Side-chain replacements in a minibinder against CidR

The target was the LysR family regulatory protein CidR from Eubacteriales.

Target sequence: MNDKLDLGVVVEPFHNPKLELKTVFRSEAVLAVSKDHRFADRKEIDFAALKEEPMLAVSKDYMYYDQVILYCQKAGFTPNIVFHSSQWDILLEMAAENQGVTIIGKPLVEKMYSERLNCIHLKNPEFPWGLGVIYKKGRPLTVPMKCFLALCGEDL

Starting binder sequence: QLEVVVERVFKVGNRRFPVREVLDRRSGVLKVRLEEDEDEDEDEDEEELRAILRKILKYILDFILQ

Folding the sequences together gives this model.
């Protein structure tokens, strides 16, 4: 019986010395706001400017929730979260209706909400966001695995 | 739920490629098993393999982004 293909998909940045990592793509998490929001025309904004903004967030059960909290804490504040959902589209609809702001991967906004939401770059700190494929070091790669990793390097 | 398990079968031509995904929400790692059926009845066509794996990659990316 041939060895089974065994890989993981993770959000970057990610580090584990026992694993190889192949980047699929790199992007950023951005502030998504209504075109009517006071920040709508900003190209970028400091994280600390979000201190008093009503924030829409994923449910606390998600790792991404913890990441949002961590980055706010790095900027010196605890965010004013006024709504939680397990569904990104609900958060984006509420943001489009100017009911709060949300921090989300830029590609999701651009794919589905570019007409109704503005993406604002966050700094101090910046919020990197990317996807990578991980697999164990030192194992021979099977033909399907080599092909899959090659596809990860193409523009998709 | 802290662990989500999804199983799907991708088909191109006569090839079957079952995929099992396990998402660990605490770690954020999506484990994926990519293994063709042992009893599969297929021609070894590199183009079909790439087509299946491309569909699987796009599915995985859509899954993790949602």
């Amino acid at each position: 019986m041939n060895d089974k293909l065994d890989l993981g998909v993770v959000v970057e940045p990610f580090h584990n010395p026992k694993l190889e990592l192949k980047t699929v793509f790199r992007s950023e998490a951005v502030l998504a706001v209504s075109k009517d929001h006071r920040f709508a025309d900003r190209k970028e904004i400091d994280f600390a400017a979000l201190k008093e903004e009503p924030m829409l967030a994923v449910s606390k059960d998600y790792m991404y929730y913890d990441q949002v909290i961590l980055y706010c804490q790095k900027a010196g504040f605890t965010p004013n979260i006024v709504f939680h959902s397990s569904q990104w589209d609900i958060l984006l609809e509420m943001a489009a209706e100017n009911q709060g702001v949300t921090i989300i991967g830029k590609p999701l906004v651009e794919k589905m909400y570019s007409e109704r939401l503005n993406c604002i770059h966050l700094k101090n700190p910046e919020f990197p966001w990317g996807l990578g494929v991980i697999y164990k070091k030192g194992r021979p790669l099977t033909v399907p695995m080599k092909c899959f990793l090659a596809l990860c390097g193409e523009d998709l | 739920q802290l662990e989500v398990v999804v199983e799907r079968v991708f088909k191109v031509g006569n090839r079957r490629f079952p995929v099992r995904e396990v998402l660990d929400r605490r770690s954020g790692v999506l484990k994926v098993r990519l293994e063709e059926d042992e009893d599969e009845d297929e021609d070894e066509d590199e183009e079909e393999l790439r087509a299946i794996l491309r569909k699987i990659l796009k599915y995985i990316l859509d899954f993790i982004l949602q």

All structures and all changes in binding were computed, not measured.

Variant 1 combined p.Arg25His and p.Leu34Ile. In the binder, loop residue Arg25 had rested against target Tyr62, while Leu34, in the third strand, had hydrogen-bonded through its backbone to target Leu5 and touched Leu5 and Phe148. The variant ranked worse than the start. The model could not place it reliably, so neither replacement could be singled out.

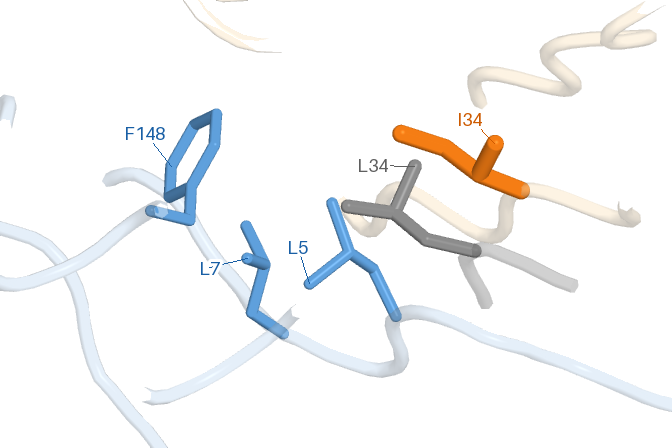
Binder p.Leu34Ile beside target Leu5, Leu7 and Phe148, with the old side chain gray, the new one orange and target residues blue. The close-ups each come from a single predicted structure, whose polar contacts are dashed; the description keeps to bonds found in a majority of the models.

Variant 2 carried p.Leu53Val alone, in the binder's helix, where leucine had lain against target Pro144, Cys147 and Phe148. It scored below the start, and its position on the target was uncertain. Valine is shorter and less suited to helices, so it may have left this hydrophobic patch underfilled.

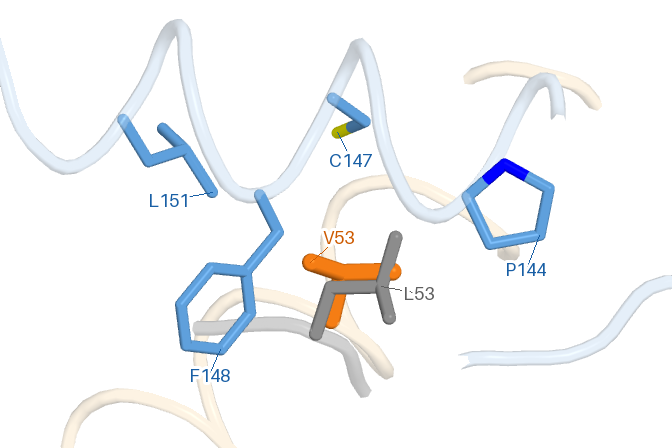
Binder p.Leu53Val with target Pro144, Cys147, Phe148 and Leu151.

Variant 3 introduced p.Arg26Asp, p.Val29Ile, p.Asp37Leu and p.Glu38Thr. Binder Arg26 had grazed target Met63, Val29 had touched target Val10, and the two acidic loop residues had no lasting partners. The model judged this variant less likely to bind. Without a dependable complex, the contacts offered no explanation.

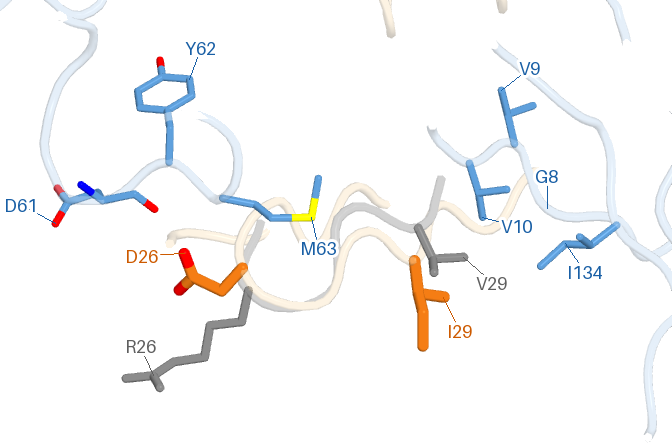
Binder p.Val29Ile and p.Arg26Asp, laid onto the earlier pose, near target Val10, Tyr62 and Met63.

Variant 4 paired p.Lys31Pro in the strand with p.Asp62Lys in the helix. Binder Lys31 had brushed target Leu7 and Gly8, and Asp62 had just reached target Lys111. The variant ranked far worse and could not be docked with confidence. Proline may have distorted the strand that pairs with the target, and the new lysine may have been repelled by Lys111.

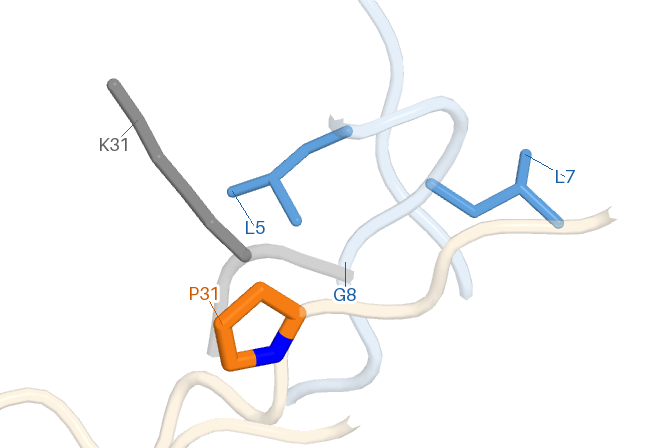
Binder p.Lys31Pro with target Leu5, Leu7 and Gly8.

Variant 5 enlarged the helix side chains with p.Leu49Phe and p.Leu65Phe. Binder Leu49 had lightly touched target Val143 and Pro144, and Leu65 had sat against target Leu108, Trp129 and Leu131. Binding was predicted to be weaker, leaving the start as the running best. No reliable arrangement emerged, though either ring could have been too bulky for its site.

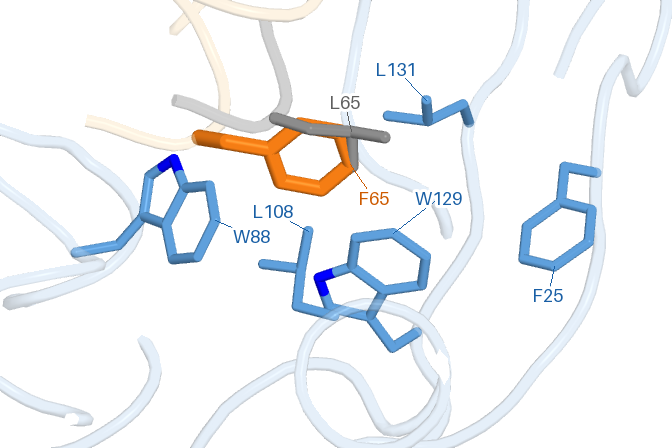
Binder p.Leu65Phe among target Phe25, Trp88, Leu108, Trp129 and Leu131.

Variant 6 comprised p.Ser27Thr, p.Leu34Ile, p.Glu36Asn and p.Leu61Ile. Binder Ser27 had grazed target Met63, Leu34 had met Leu5 and Phe148, Glu36 had no stable partner, and Leu61 had touched target Val24. The variant ranked better and became the running best. Binder Ile34 gave up Phe148 but added backbone bonding to target Lys4, and Asn36 hydrogen-bonded to target Asn2 and Lys4. Thr27 and Ile61 kept their predecessors' contacts. Elsewhere, binder Phe17 reached Lys4 and Leu65 left target Leu131. Longer pairing along the target's first strand plausibly helped, although no replacement was isolated.

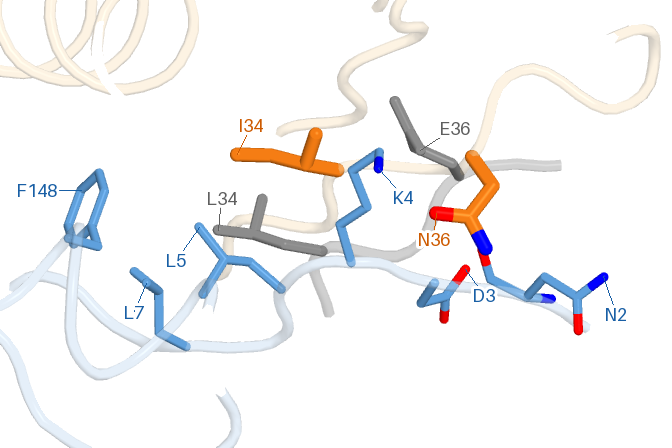
Binder p.Leu34Ile and p.Glu36Asn along target Asn2 to Leu5, with Leu7 and Phe148.

Variant 7 applied p.Arg26Asp and p.Val29Ile to that design, in which binder Arg26 had bonded backbone to backbone with target Met63 and Val29 had touched Val10. It scored below the running best. Ile29 reached further, adding target Phe14 and Ile134, but Asp26 lost hold of the target, and binder Asp62 lost a hydrogen bond to Lys111. The detached loop, newly acidic near target Asp61, may have outweighed the added packing.

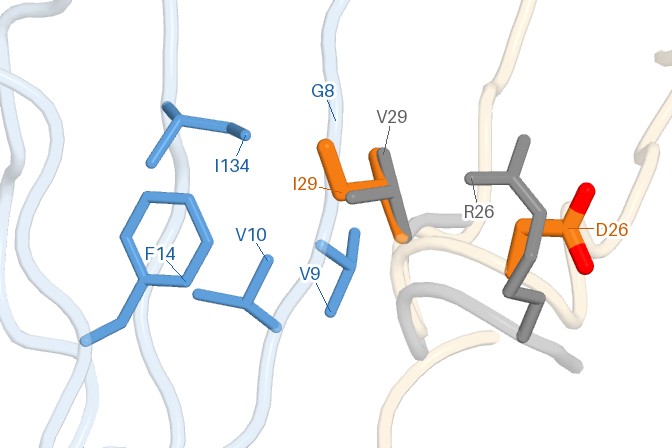
Binder p.Val29Ile and p.Arg26Asp, with the old binder laid onto the new pose, and target Val10, Phe14 and Ile134.

Variant 8 tested p.Leu30Tyr with p.Leu65Phe. Binder Leu30 had both hydrogen-bonded to and lain against target Val9, while Leu65 now adjoined target Pro107 and Leu108. The variant was much less likely to bind, by the model, which found no trustworthy placement. Crowding by the rings was a possible cause, consistent with variant 5, but Phe65 was never tested alone.

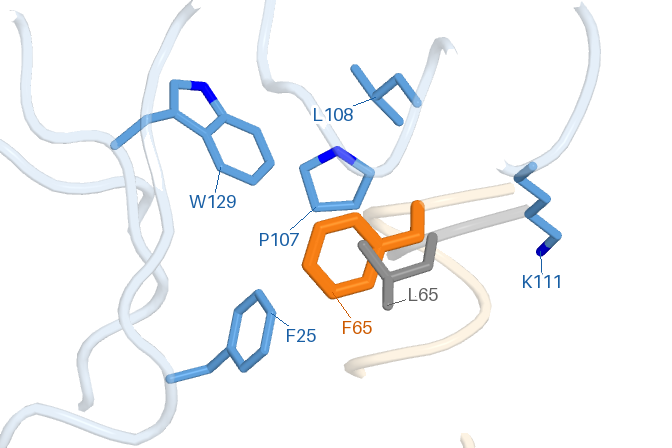
Binder p.Leu65Phe near target Phe25, Pro107, Leu108, Lys111 and Trp129.

Variant 9 removed charges through p.Glu35Val and p.Arg54Leu. Binder Glu35 had been close to the similarly charged target Asp3. Arg54 had stretched across target Leu151 and Leu156 and formed a salt bridge with Glu154. The variant ranked far worse. Val35 made no lasting contact, Leu54 only skimmed Leu151, and backbone bonds to target Met63 and Lys4 disappeared. Losing arginine's reach and charge probably cost more than any relief of repulsion returned.

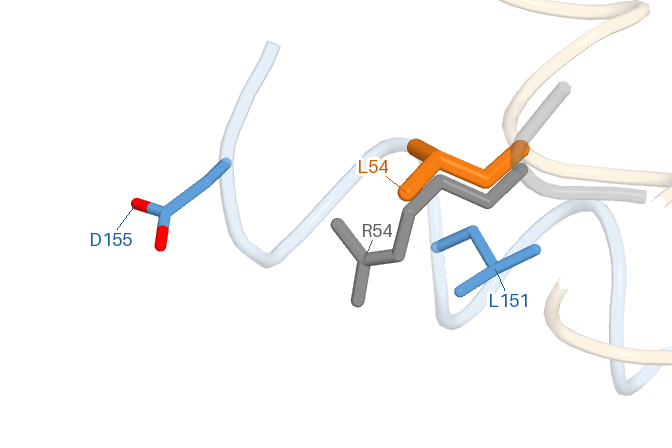
Binder p.Arg54Leu, with the old binder laid onto the new pose, beside target Leu151 and Asp155.

Variant 10 made the single replacement p.Asp39Pro, at a binder loop position with no persistent target contact. It scored above the running best and was carried forward. Proline also stayed clear of the target, but binder Ile34 regained target Phe148. The effect was presumably indirect, perhaps from stiffening the acidic loop or reducing its charge.

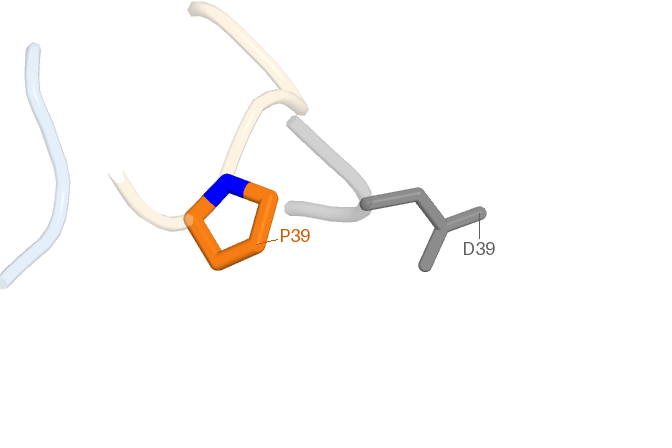
Binder p.Asp39Pro, with the old binder laid onto the new pose and no target residue near enough to draw.

Variant 11 shortened a helix side chain with p.Ile64Val, where isoleucine had touched target Val9 and Leu131. Its rank was essentially unchanged, and it was not adopted. Valine kept Leu131 but lost Val9, suggesting that the extra reach mattered little.

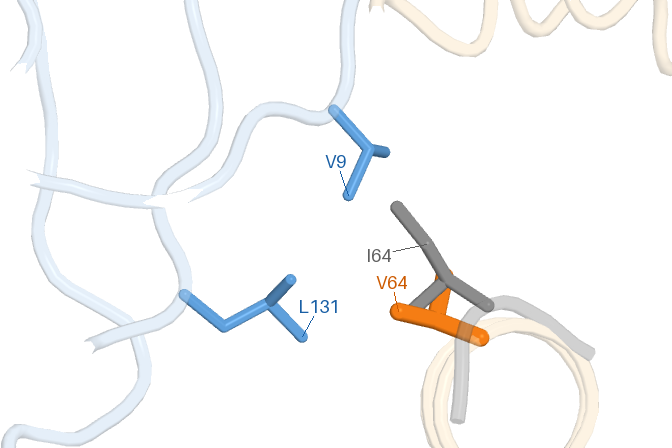
Binder p.Ile64Val with target Val9 and Leu131.

Variant 12 joined p.Asp37Leu to p.Gln66Ser. Binder Asp37 had lacked a steady partner, and Gln66 had brushed target Trp88 and Leu108. The variant was predicted to bind more tightly and became the running best. Leu37 hydrogen-bonded to target Asp3 through its backbone and nestled against Asp3 and Pro144, while Ser66 merely grazed Trp88. Binder Glu38 also engaged Asp3 and Leu49 reached target Cys147, although contacts from Ile34 to Phe148, Ile61 to Leu131 and Leu65 to Trp129 lapsed. Swapping an acid for a hydrophobic residue beside Asp3 may have let the loop settle, though the same replacement had not rescued variant 3.

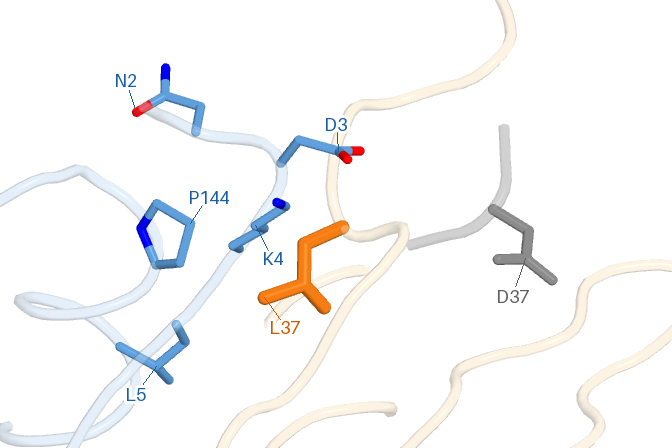
Binder p.Asp37Leu, with the old binder laid onto the new pose, near target Asn2 to Leu5 and Pro144.

Variant 13 contained p.Glu35Pro and p.Lys58Glu. Binder Glu35 had made glancing contact with target Asp3 and Lys4, as had Lys58 with target Leu156. It scored far below the running best. Pro35 kept the faint contacts and Glu58 had none, while side-chain packing was lost from binder Leu30 to Val9, Arg33 to Asp6 and Leu37 to Asp3. Proline may have bent the strand, and glutamate may have been unwelcome near the target's acidic tail.

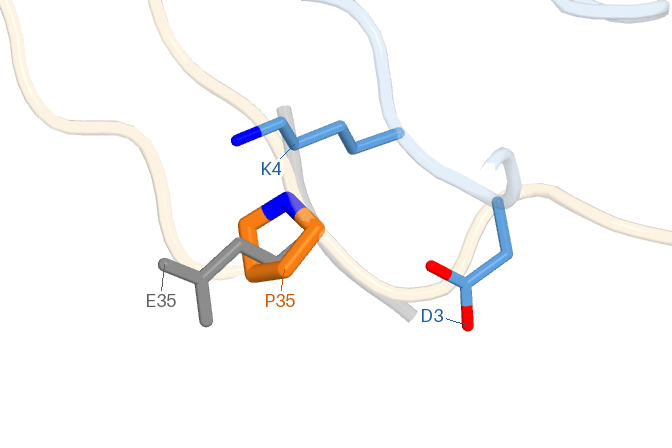
Binder p.Glu35Pro with target Asp3 and Lys4.

Variant 14 made the conservative replacements p.Ile34Val and p.Arg54Lys. Binder Ile34 had paired with target Leu5. Arg54 had covered target Leu151 and Leu156, with a salt bridge to Glu154 and a hydrogen bond to the Asp155 backbone. The variant ranked about level with the running best, which was retained. Val34 preserved the Leu5 contacts, and Lys54 kept both leucines without the polar bonds. Compared with variant 9, this suggested that a long, positive side chain mattered more than the particular salt bridge.

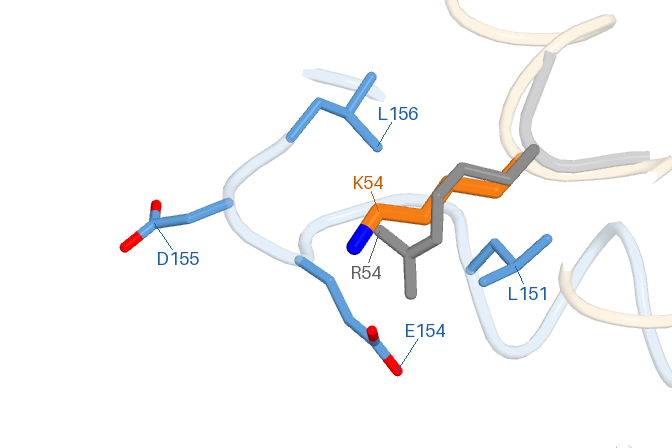
Binder p.Arg54Lys with target Leu151, Glu154, Asp155 and Leu156.

Variant 15 carried only p.Leu65Ile, where the binder's leucine had touched target Pro107. Predicted binding was about the same, and leucine stayed. Isoleucine additionally met target Leu108 and Lys111, and binder Ile61 regained Leu131. The site apparently tolerated either isomer, and the extra contacts brought no clear benefit.

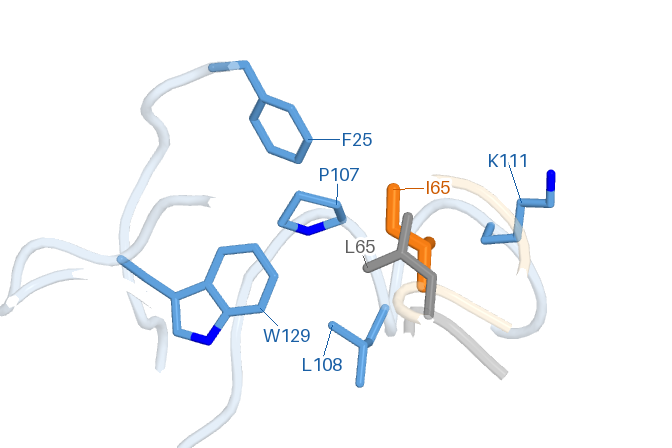
Binder p.Leu65Ile near target Phe25, Pro107, Leu108, Lys111 and Trp129.

Variant 16 combined p.Arg25His and p.Val29Ile, at binder positions that had touched target Tyr62 and Val10, respectively. It ranked better, and both replacements were kept. His25 retained Tyr62 and added a backbone bond to target Met63, while Ile29 spread across Val10, Phe14 and Ile134. Each had appeared in poorer variants with other partners. Here, unlike in variant 7, the fuller packing came with a loop anchored at Met63, which may explain the difference.

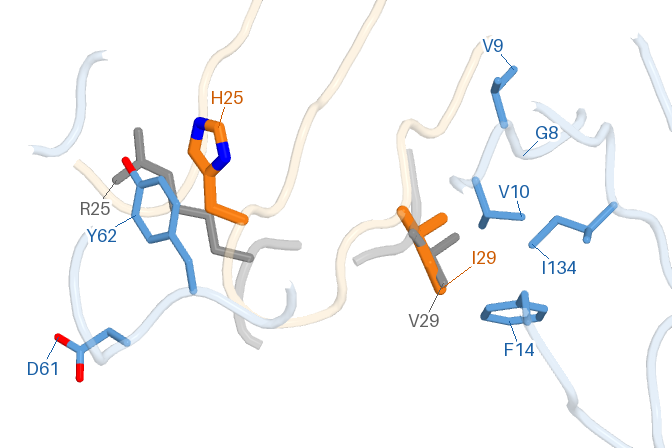
Binder p.Val29Ile and p.Arg25His with target Val10, Phe14, Tyr62 and Ile134.

Variant 16 was the best design overall, ranking far better than the start with a confidently modelled interface. It accumulated the replacements of variants 6, 10, 12 and 16.

Final binder sequence: QLEVVVERVFKVGNRRFPVREVLDHRTGILKVRIENLEPEDEDEDEEELRAILRKILKYIIDFILS

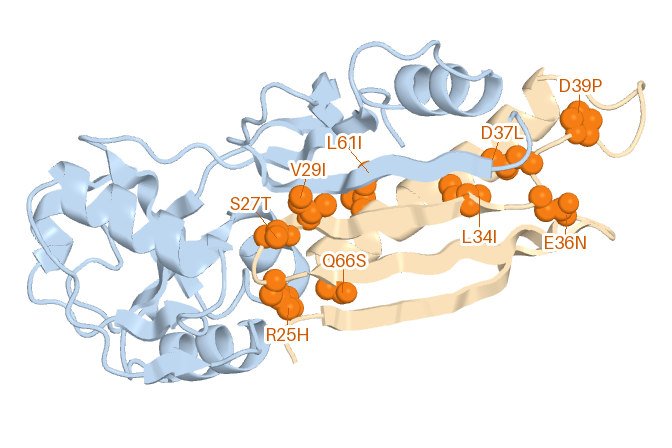
The final complex, with the target pale blue, the binder pale orange and side chains that differ from the start as orange spheres.

The predictions favored a binder whose strand paired, through Leu30, Val32 and Ile34, with target Val9, Leu7 and Leu5, while Arg33 formed a salt bridge with target Asp6. Aliphatic side chains suited this edge, including isoleucine at binder position 29 and isoleucine or valine at 34. The preferred designs also anchored the flanking loops, with His25 at target Tyr62 and Met63 and with Asn36 and Leu37 at Asp3, and had proline in place of the acid at 39.

On the binder's helix, the model favored leucines at 53 and 57 against the target's hydrophobic surface around Phe148, long basic residues at 50 and 54 near Leu151 and Glu154, and Asp62 opposite Lys111. Moderately sized aliphatic residues sufficed at 64 and 65. It disfavored shortening Leu53 and, with the caveat that they were tested only in combinations, proline within the strand, aromatic rings at 30, 49 or 65, leucine at 54, and charge reversal at 26, 58 or 62.